Substitutions in an antibody Fv modelled against a TIGR02647 family protein

The target was a TIGR02647 family protein from Pseudomonadota, and its sequence may represent a single domain. The site combined loops with neighbouring helices, presenting a mixture of hydrophobic, polar and charged groups.

Target sequence: MPYTQELIEEMNLLARYDLSNSLAGLKVHHDATQEVLAGIKRLHEKGLISQVDGGYLTGLGRDAAEHAQVLLTILNPTA

Starting Fv: VH: EVTLKESGPALVKPTQTLTLTCTFSGFSLSKDIGVVGWIRQPPGKALEWLANIYRGDFKKYNPSLKNRLTISKDTSKNQVVLTMTNMDPVDTATYYCARLEGTYFDVWGQGTMVTVSS VL: DIQMTQSPSSLSASVGDRVTITCLASEDIGVHLAWYQQKPGKAPKLLIYAADNLESGVPSRFSGSGSGTDYTLTISSLQPEDFATYYCQQDMHSSITFGGGTKVEIK

Here is the predicted structure of the unmutated complex.
């Protein structure tokens, strides 16, 4: 199974970024679920986002978020 | 504290393959190698990015040099290796490895000068 | 491929002068711009990250500004140790490019 629960959480977080606004970031607050807090930390460790609790997409992070959002558009026929 | 040091040949003949190694020294109990890039600078000229290797062995290359470059990581040796094929005198430069933090290089090696000539 | 056009290519200024260096991106790079200082025979040193954030240990006379495509490095009061070449760098799409550099000479 290529999609672990941890990877799904990371892709969901990447999908929350507004790709139409290059100045937009994300902030995960300390009261989020443990899965979200751990997921945002893993994205930072992988070099995909600028801060341990969110911030801006890095260059690689933007590539990843673009692919995730395009995939979701293709898979979601009602949009 | 993490430091990086480049090693490799000072002189390479045209058409030969250059192999450069970036070795980490120092340690942090909470950190791995992270994301490492290679940058070169011909004498008196601007910086040119060559390649990055990310956590999980994902790689990105300068599109104009992609067919000549290979980057790899050996975490057991704290090393990142860059290979550049078919060297030409125009490839004469100082080669740096550096750590990529987010979108910027925060720690640089001292650089190693590579001369390509007969 | 995002091109970074840096100007001027060189300048001479006196100690105490305000120096401004510009970098133009060929497309929107948001906050993904860094500035480096490089002295002869040395590796580059990070000055500014994310367009306007000063790296630890960098003097407060250095500042960055800009967003979108137009970015500026300012030295508010030039010092003798600021003789160096300065580079901008972008990483918007994991394909990194540098500006052509600005050589700052002190009179």
């Amino acid at each position: 199974m290529p999609y672990t629960q941890e990877l799904i959480e990371e892709m969901n977080l990447l999908a929350r970024y507004d790709l139409s606004n290059s100045l937009a970031g994300l902030k995960v607050h300390h009261d989020a679920t443990q899965e979200v807090l751990a997921g945002i930390k893993r994205l930072h460790e992988k070099g995909l986002i600028s801060q341990v609790d969110g911030g801006y997409l890095t260059g690689l992070g933007r590539d990843a978020a673009e692919h995730a959002q395009v995939l979701l558009t293709i898979l979601n026929p009602t949009a | 504290e993490v430091t990086l040091k480049e090693s490799g040949p000072a002189l390479v003949k045209p058409t030969q393959t250059l192999t450069l190694t970036c070795t980490f020294s120092g340690f942090s109990l909470s950190k791995d190698i992270g994301v490492v890039g290679w940058i070169r600078q011909p004498p008196g000229k601007a910086l040119e990015w060559l390649a990055n290797i990310y956590r999980g062995d994902f790689k990105k290359y300068n599109p104009s040099l992609k067919n000549r470059l290979t980057i790899s990581k050996d975490t057991s040796k704290n090393q990142v290796v860059l290979t550049m094929t078919n060297m030409d005198p125009v490839d004469t430069a100082t080669y740096y490895c550096a750590r990529l933090e987010g979108t910027y290089f925060d720690v640089w090696g001292q650089g190693t000068m590579v001369t390509v000539s007969s | 491929d995002i091109q970074m056009t840096q100007s001027p290519s060189s300048l001479s200024a006196s100690v105490g002068d305000r120096v401004t260096i510009t970098c133009l991106a060929s497309e929107d790079i948001g906050v993904h711009l860094a500035w480096y200082q490089q002295k002869p025979g040395k590796a580059p040193k990070l000055l500014i990250y994310a367009a306007d954030n000063l790296e630890s240990g960098v003097p407060s006379r250095f500042s960055g500004s800009g967003s979108g495509t137009d970015y500026t490095l300012t030295i508010s009061s030039l010092q003798p140790e600021d003789f160096a070449t300065y580079y901008c760098q972008q990483d918007m799409h994991s394909s990194i490019t540098f500006g052509g550099g600005t050589k700052v000479e002190i009179k």

Binder residues carry the prefix H: (heavy chain) or L: (light chain), target residues carry none, and numbering is sequential along each chain. All structures were computed, and every binding outcome was a prediction drawn from the modelled interface, not a measurement.

In the starting model, H:Tyr54 and H:Phe58 lay against the target's Leu60, H:Lys60 formed a salt bridge with Asp63, H:Arg55 met Lys46 and H:Thr103 rested on Thr58. L:Asp28 hydrogen-bonded to Ser22 and L:His32 to the Leu57 backbone, while L:Val31 contacted Tyr56. L:Met92 and L:His93 sat against Arg62, and L:Ser94 touched Gly59 and hydrogen-bonded to Asp63.

Trial 1. Changing H:glycine 56 to threonine and H:glycine 102 to asparagine was predicted to be beneficial. In CDR-H2, H:Gly56 had made no lasting contact, whereas threonine reached Lys46. In CDR-H3, H:Gly102 had only grazed Thr58, whereas asparagine settled against Ser50 and Thr58. L:Ser94 now bonded to Asp63 through its backbone. Modest side chains may have filled space left by the glycines, although their contributions were not separated. This design became the running best.

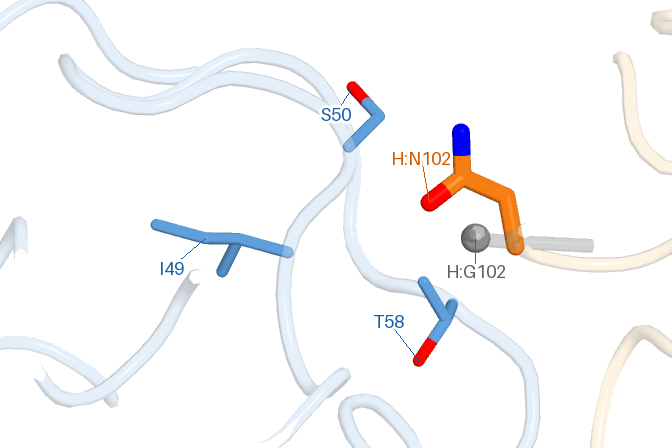
H:glycine 102 to asparagine, with the old residue in gray, the new in orange, and target Ile49, Ser50 and Thr58 in blue. Here and below, any dashes link polar atoms that lie close in one sampled model; the text counts only contacts that most of the models share.

Trial 2. For H:threonine 103 to glutamine, L:glycine 30 to lysine and L:histidine 32 to leucine, the predicted effect was strongly negative. The variant could not be placed reliably on the target, so its contacts were unknown. A leucine side chain cannot reproduce the hydrogen bond from L:His32 to the Leu57 backbone, and the longer glutamine and lysine may have fitted poorly beside Thr58 and Ser22, respectively.

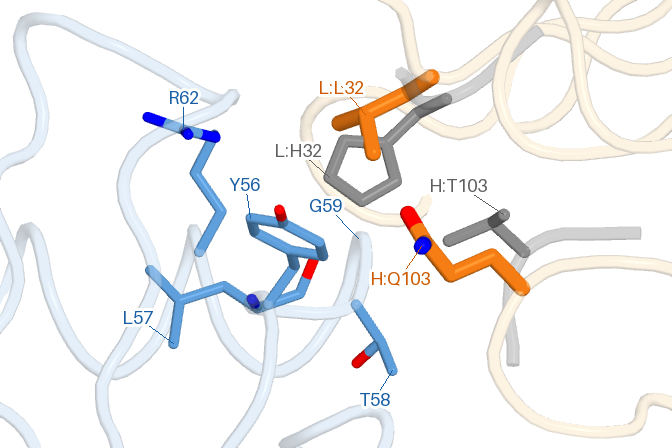
H:threonine 103 to glutamine and L:histidine 32 to leucine, with target Tyr56, Leu57 and Thr58.

Trial 3. Substituting H:tyrosine 54 to isoleucine, H:threonine 56 to phenylalanine and H:lysine 60 to histidine, all in CDR-H2, was predicted to be strongly deleterious. The replaced residues had engaged Leu60, Lys46 and Asp63, respectively, and no dependable complex emerged without them. Histidine, shorter than lysine and mostly uncharged, was probably a poor partner for Asp63, but any of the substitutions could have contributed.

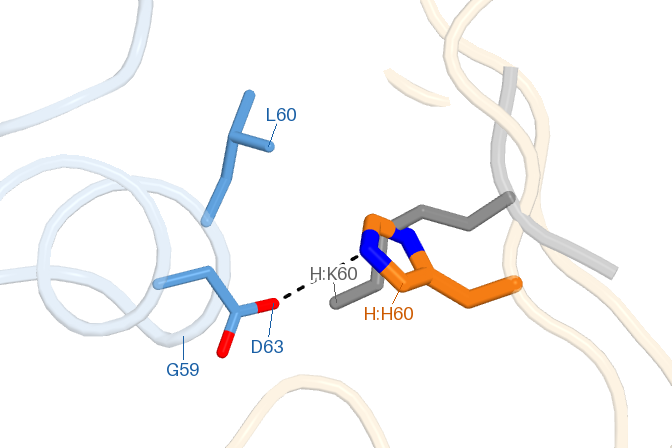
H:lysine 60 to histidine, with target Gly59, Leu60 and Asp63.

Trial 4. Together, H:asparagine 102 to glycine, L:histidine 32 to tyrosine and L:methionine 92 to phenylalanine had a negative predicted effect. Tyrosine kept the bond to the Leu57 backbone and also leaned on that residue, while phenylalanine added Ser22 to the existing Arg62 contact. Glycine, however, gave up Ser50 and scarcely reached Thr58, and the backbone bond from L:Ser94 to Asp63 disappeared. These losses may have outweighed the extra light-chain packing.

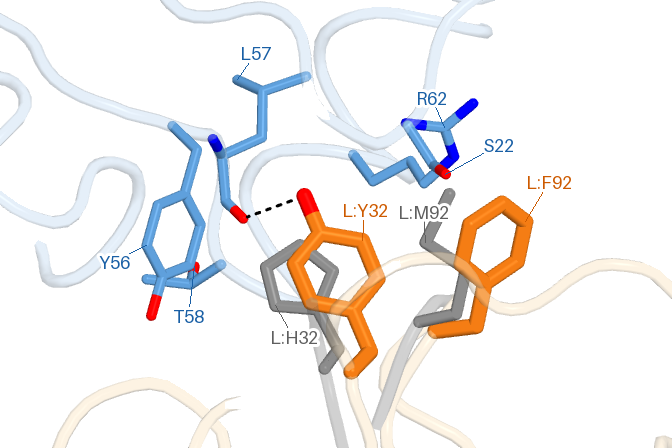
L:histidine 32 to tyrosine and L:methionine 92 to phenylalanine, with target Ser22, Leu57 and Arg62.

Trial 5. The combination of H:arginine 55 to tyrosine, H:asparagine 102 to glycine and L:methionine 92 to phenylalanine was predicted to be deleterious. In the running best, H:Arg55 lay against Glu45, H:Asn102 against Ser50 and Thr58, and L:Met92 against Arg62. The new arrangement was too uncertain to interpret, though removal of the asparagine was a plausible cost shared with trial 4.

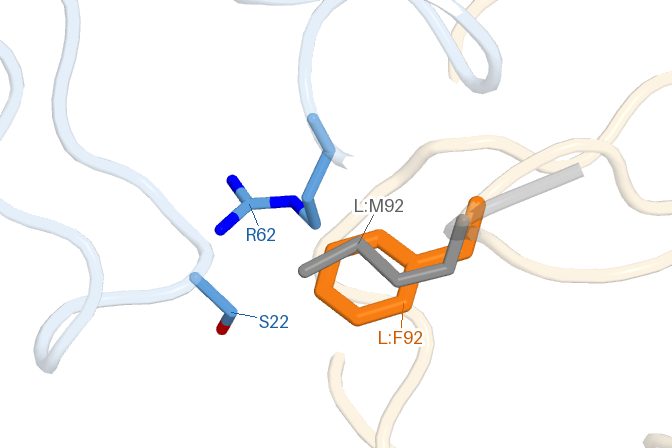
L:methionine 92 to phenylalanine, with target Ser22 and Arg62.

Trial 6. On its own, L:glycine 30 to alanine had a negative predicted effect. This CDR-L1 glycine had only brushed Ser22 and Leu23, and the alanine variant lacked a well-defined placement. Because just a methyl group was added, the loop may depend on a backbone conformation that glycine adopts more easily.

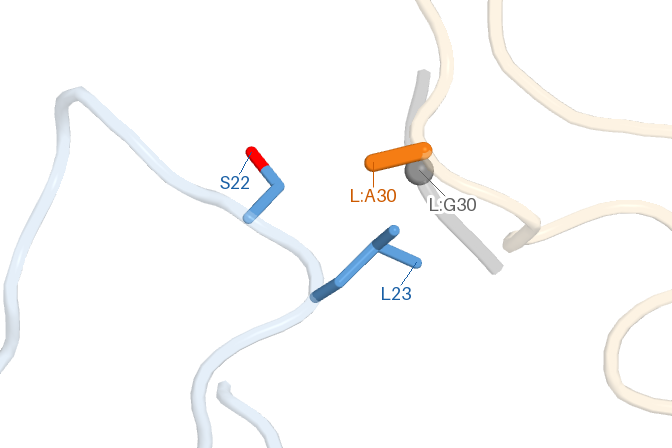
L:glycine 30 to alanine, with target Ser22 and Leu23.

Trial 7. Changing H:arginine 55 to tyrosine, H:lysine 60 to valine and H:asparagine 102 to proline was predicted to be deleterious. Where arginine had contacted Glu45, tyrosine lay against both Glu45 and Lys46 and hydrogen-bonded to their backbone. CDR-L3 also gained bonds to Gly59 and Asp63. Yet valine abandoned the Asp63 salt bridge, and proline lost Ser50 and only skimmed Thr58, suggesting that the interactions removed mattered more than those added.

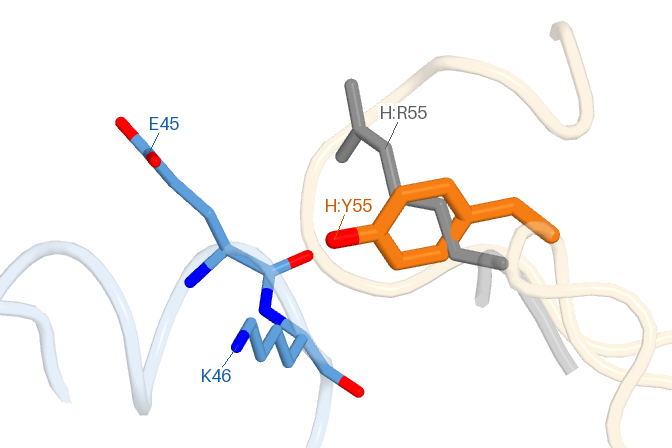
H:arginine 55 to tyrosine, with target Glu45 and Lys46.

Trial 8. For L:aspartate 91 to leucine, L:methionine 92 to tryptophan and L:histidine 93 to tyrosine, the predicted effect was strongly negative. L:Asp91 had made marginal contact with Gly59, and the next residues in CDR-L3 had rested on Arg62. Their bulkier replacements may have crowded the loop against this helix, although no trustworthy structure was available to confirm it.

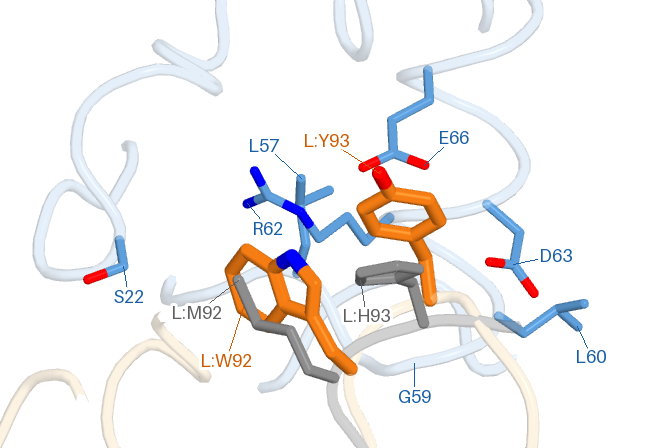
L:methionine 92 to tryptophan and L:histidine 93 to tyrosine, overlaid on the earlier design's pose, with target Gly59, Arg62, Asp63 and Glu66.

Trial 9. Pairing H:threonine 56 to tryptophan with L:aspartate 91 to tyrosine was predicted to be strongly deleterious. Large aromatic rings replaced compact side chains beside Lys46 and Gly59, and the binding geometry became uncertain. As with the phenylalanine of trial 3, there may have been too little room at H:Thr56, but neither ring was tested alone.

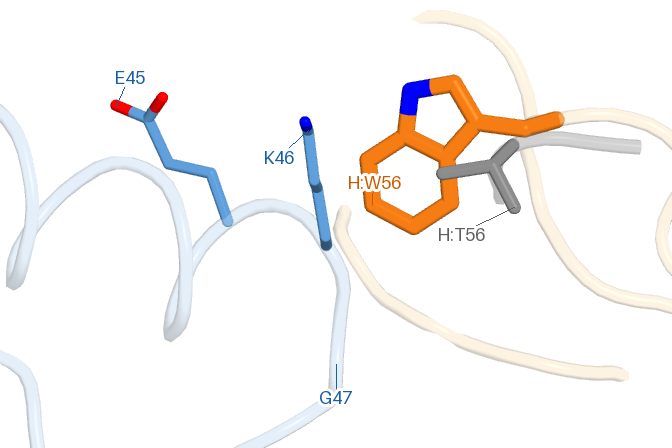
H:threonine 56 to tryptophan, with target Glu45, Lys46 and Gly47.

Trial 10. Substituting L:glycine 30 to arginine, L:methionine 92 to phenylalanine and L:serine 94 to glycine had a strongly negative predicted effect. The model left the fate of the earlier contacts with Ser22, Leu23, Arg62 and Asp63 unresolved. Losing L:Gly30 had already been unfavorable alone, and a new glycine may have loosened CDR-L3 where its backbone had bonded to Asp63.

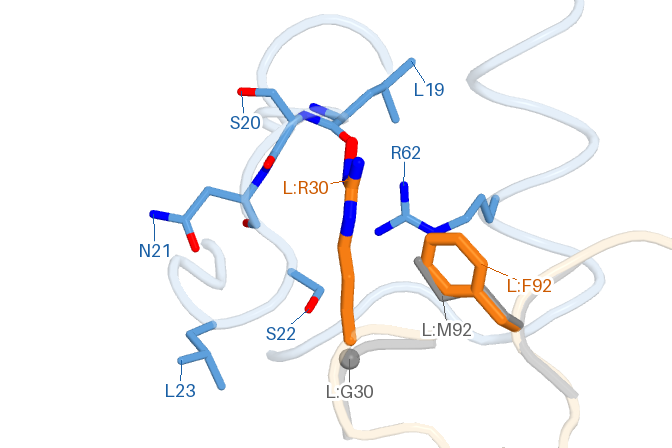
L:glycine 30 to arginine and L:methionine 92 to phenylalanine, with target Leu19 to Leu23 and Arg62.

Trial 11. H:tyrosine 54 to valine, made with L:aspartate 28 to glutamine, was predicted to be strongly deleterious. The tyrosine had covered Leu60 and the aspartate had hydrogen-bonded to Ser22. New contacts could not be assigned with confidence, but valine probably lacked the ring's reach, while glutamine altered both the length and the charge of the group facing Ser22.

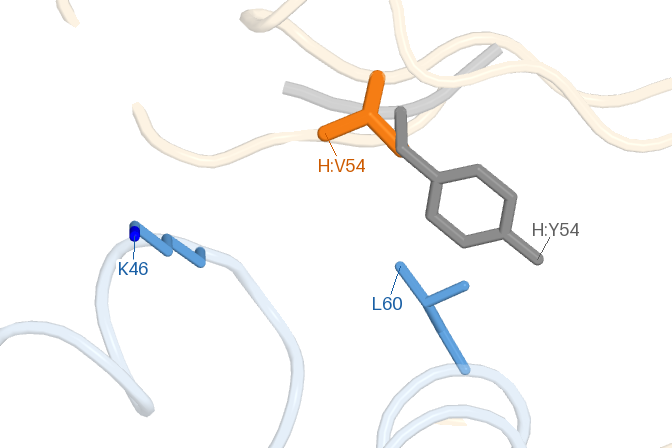
H:tyrosine 54 to valine, overlaid on the earlier design's pose, with target Lys46 and Leu60.

Trial 12. The predicted effect of H:threonine 103 to asparagine was negative. Threonine had sat against Thr58, whereas the variant found no reliable orientation. Both side chains are small and polar, so the branched shape and methyl group of threonine may be what suited this contact.

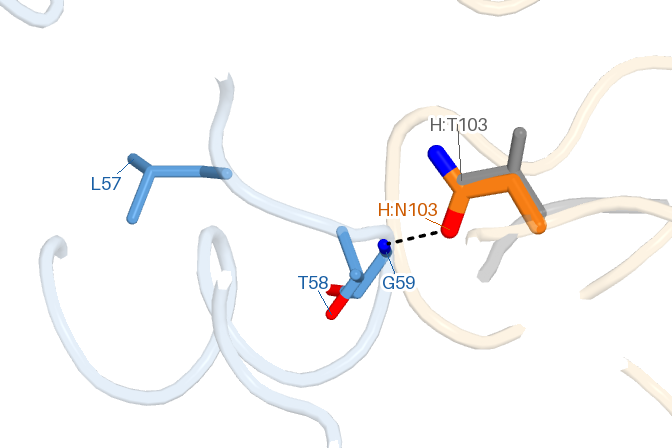
H:threonine 103 to asparagine, with target Leu57, Thr58 and Gly59.

Trial 13. The single substitution of H:tyrosine 54 to glycine was predicted to be strongly deleterious. It removed the side chain lying on Leu60 and left the complex poorly defined. Together with the isoleucine and valine variants, this suggested that Leu60 needed a broad aromatic face, although glycine may also have made the loop more flexible.

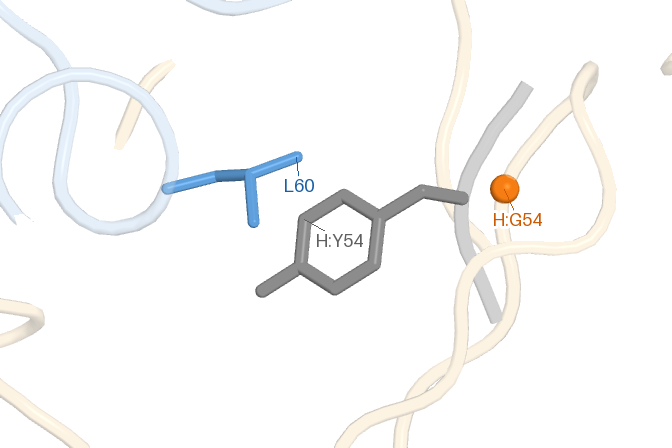
H:tyrosine 54 to glycine, overlaid on the earlier design's pose, with target Leu60.

Trial 14. The single substitution of L:methionine 92 to phenylalanine was predicted to be beneficial. The ring retained methionine's contact with Arg62 and extended to Ser22, perhaps spanning them better than a flexible chain could. Elsewhere H:Lys60 gained contact with Leu60, while L:Val31 left Tyr56 and L:His32 lost its bond to Leu57. The setbacks of trials 4, 5 and 10 therefore probably arose from the accompanying substitutions. L:Phe92 joined H:Thr56 and H:Asn102 in the running best.

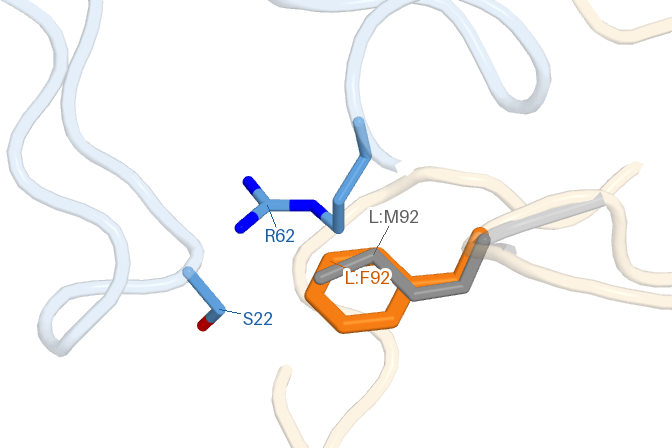
L:methionine 92 to phenylalanine, beside target Ser22 and Arg62.

Trial 15. Together, H:isoleucine 33 to glycine, L:valine 31 to isoleucine and L:serine 95 to valine had a positive predicted effect. L:Val31 had only grazed Leu23, whereas the longer isoleucine reached Tyr56, which L:His32 ceased to contact. In CDR-H1, glycine came lightly against Glu45 where isoleucine had made no steady contact. Neither L:Ser95 nor its replacement engaged the target, but neighbouring L:Ser94 now lay against Gly59 and Leu60 and bonded to Asp63 through its side chain instead of its backbone. Better hydrophobic packing or altered loop shape could account for the gain, and all three substitutions entered the running best.

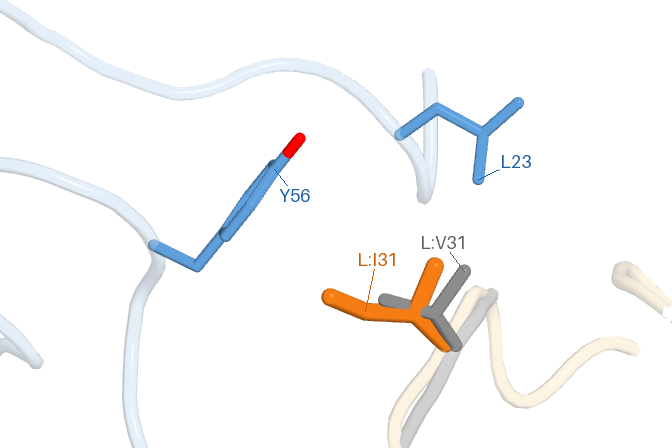
L:valine 31 to isoleucine, with target Leu23 and Tyr56.

Trial 16. Changing H:phenylalanine 58 to tyrosine, H:threonine 103 to aspartate and L:phenylalanine 92 to methionine was predicted to be strongly deleterious. Tyrosine kept the Leu60 contact, and aspartate stayed on Thr58 while adding a hydrogen bond to the Gly59 backbone. Methionine, however, relinquished Ser22. H:Asn102 traded its Thr58 contact for a bond to the Ser50 backbone, and H:Arg55 lost one to the Glu45 backbone. Undoing trial 14 and partly burying a carboxylate may both have been costly.

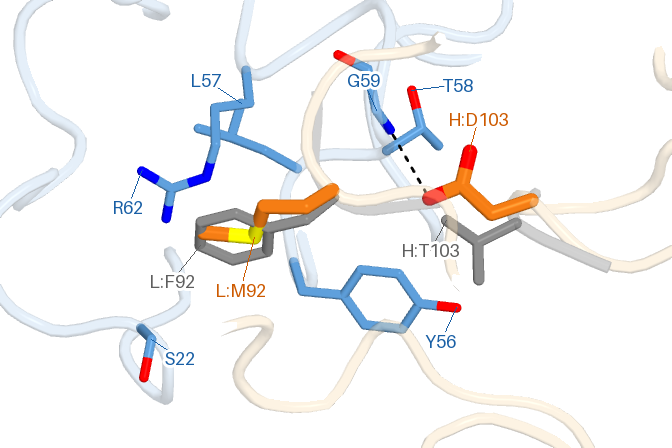
L:phenylalanine 92 to methionine and H:threonine 103 to aspartate, with target Ser22, Thr58, Gly59 and Arg62.

Trial 17. For L:glycine 30 to glutamate, the predicted effect was negative. Glycine's faint contact gave way to hydrogen bonds with the side chain and backbone of Ser22, but L:Asp28 lost its own bond there. L:Ile31 gained Leu23, H:Arg55 exchanged its bond to the Glu45 backbone for a salt bridge, and H:Asn102 left Thr58. Glutamate may simply have displaced an existing partner of Ser22 while sacrificing glycine's conformational freedom.

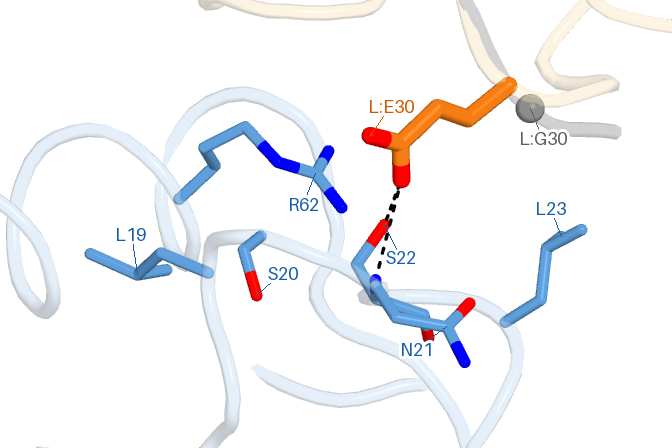
L:glycine 30 to glutamate, with target Leu19 to Leu23 and Arg62.

The best design overall was that of trial 15, carrying H:Gly33, H:Thr56, H:Asn102, L:Ile31, L:Phe92 and L:Val95. Its predicted improvement over the start was large, and its interface was modelled with confidence.

Final Fv: VH: EVTLKESGPALVKPTQTLTLTCTFSGFSLSKDGGVVGWIRQPPGKALEWLANIYRTDFKKYNPSLKNRLTISKDTSKNQVVLTMTNMDPVDTATYYCARLENTYFDVWGQGTMVTVSS VL: DIQMTQSPSSLSASVGDRVTITCLASEDIGIHLAWYQQKPGKAPKLLIYAADNLESGVPSRFSGSGSGTDYTLTISSLQPEDFATYYCQQDFHSVITFGGGTKVEIK

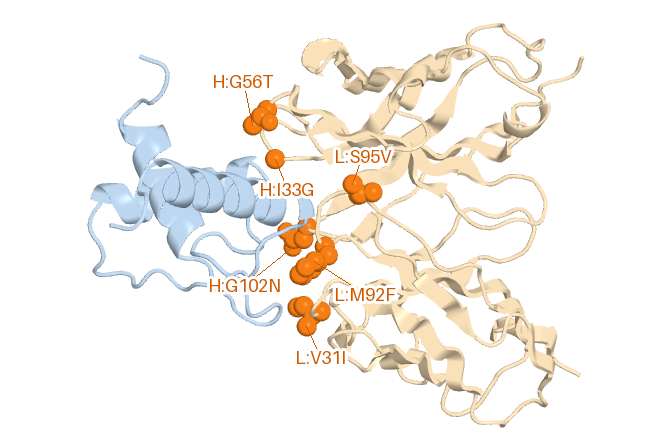
The final complex, with the target in pale blue, the binder in pale orange and side chains differing from the start as orange spheres.

The predictions favored aromatic cover for the target's Leu60, from H:Tyr54 and H:Phe58, beside a long positive side chain at H:Lys60 for Asp63. Compact polar residues suited the adjoining surface, with H:Thr56 on Lys46, H:Asn102 on Ser50 and Thr58, and H:Thr103 on Thr58, while H:Arg55 bonded to the Glu45 backbone. In the light chain, they favored a ring at L:Phe92 between Ser22 and Arg62 and, less certainly, an aliphatic L:Ile31 on Tyr56. In the final model, hydrogen bonds joined L:Asp28 to Ser22, L:His32 to the Leu57 backbone, L:His93 to Glu66 and L:Ser94 to Asp63.

Single substitutions argued against removing the H:Tyr54 ring, adding a side chain at L:Gly30 or exchanging H:Thr103 for asparagine. Evidence against bulky replacements of H:Thr56 and L:Asp91, or the loss of H:Lys60 and H:Asn102, came only from combinations. Throughout, the predictions favored modest extensions of existing packing over new hydrogen bonds acquired at the expense of established contacts.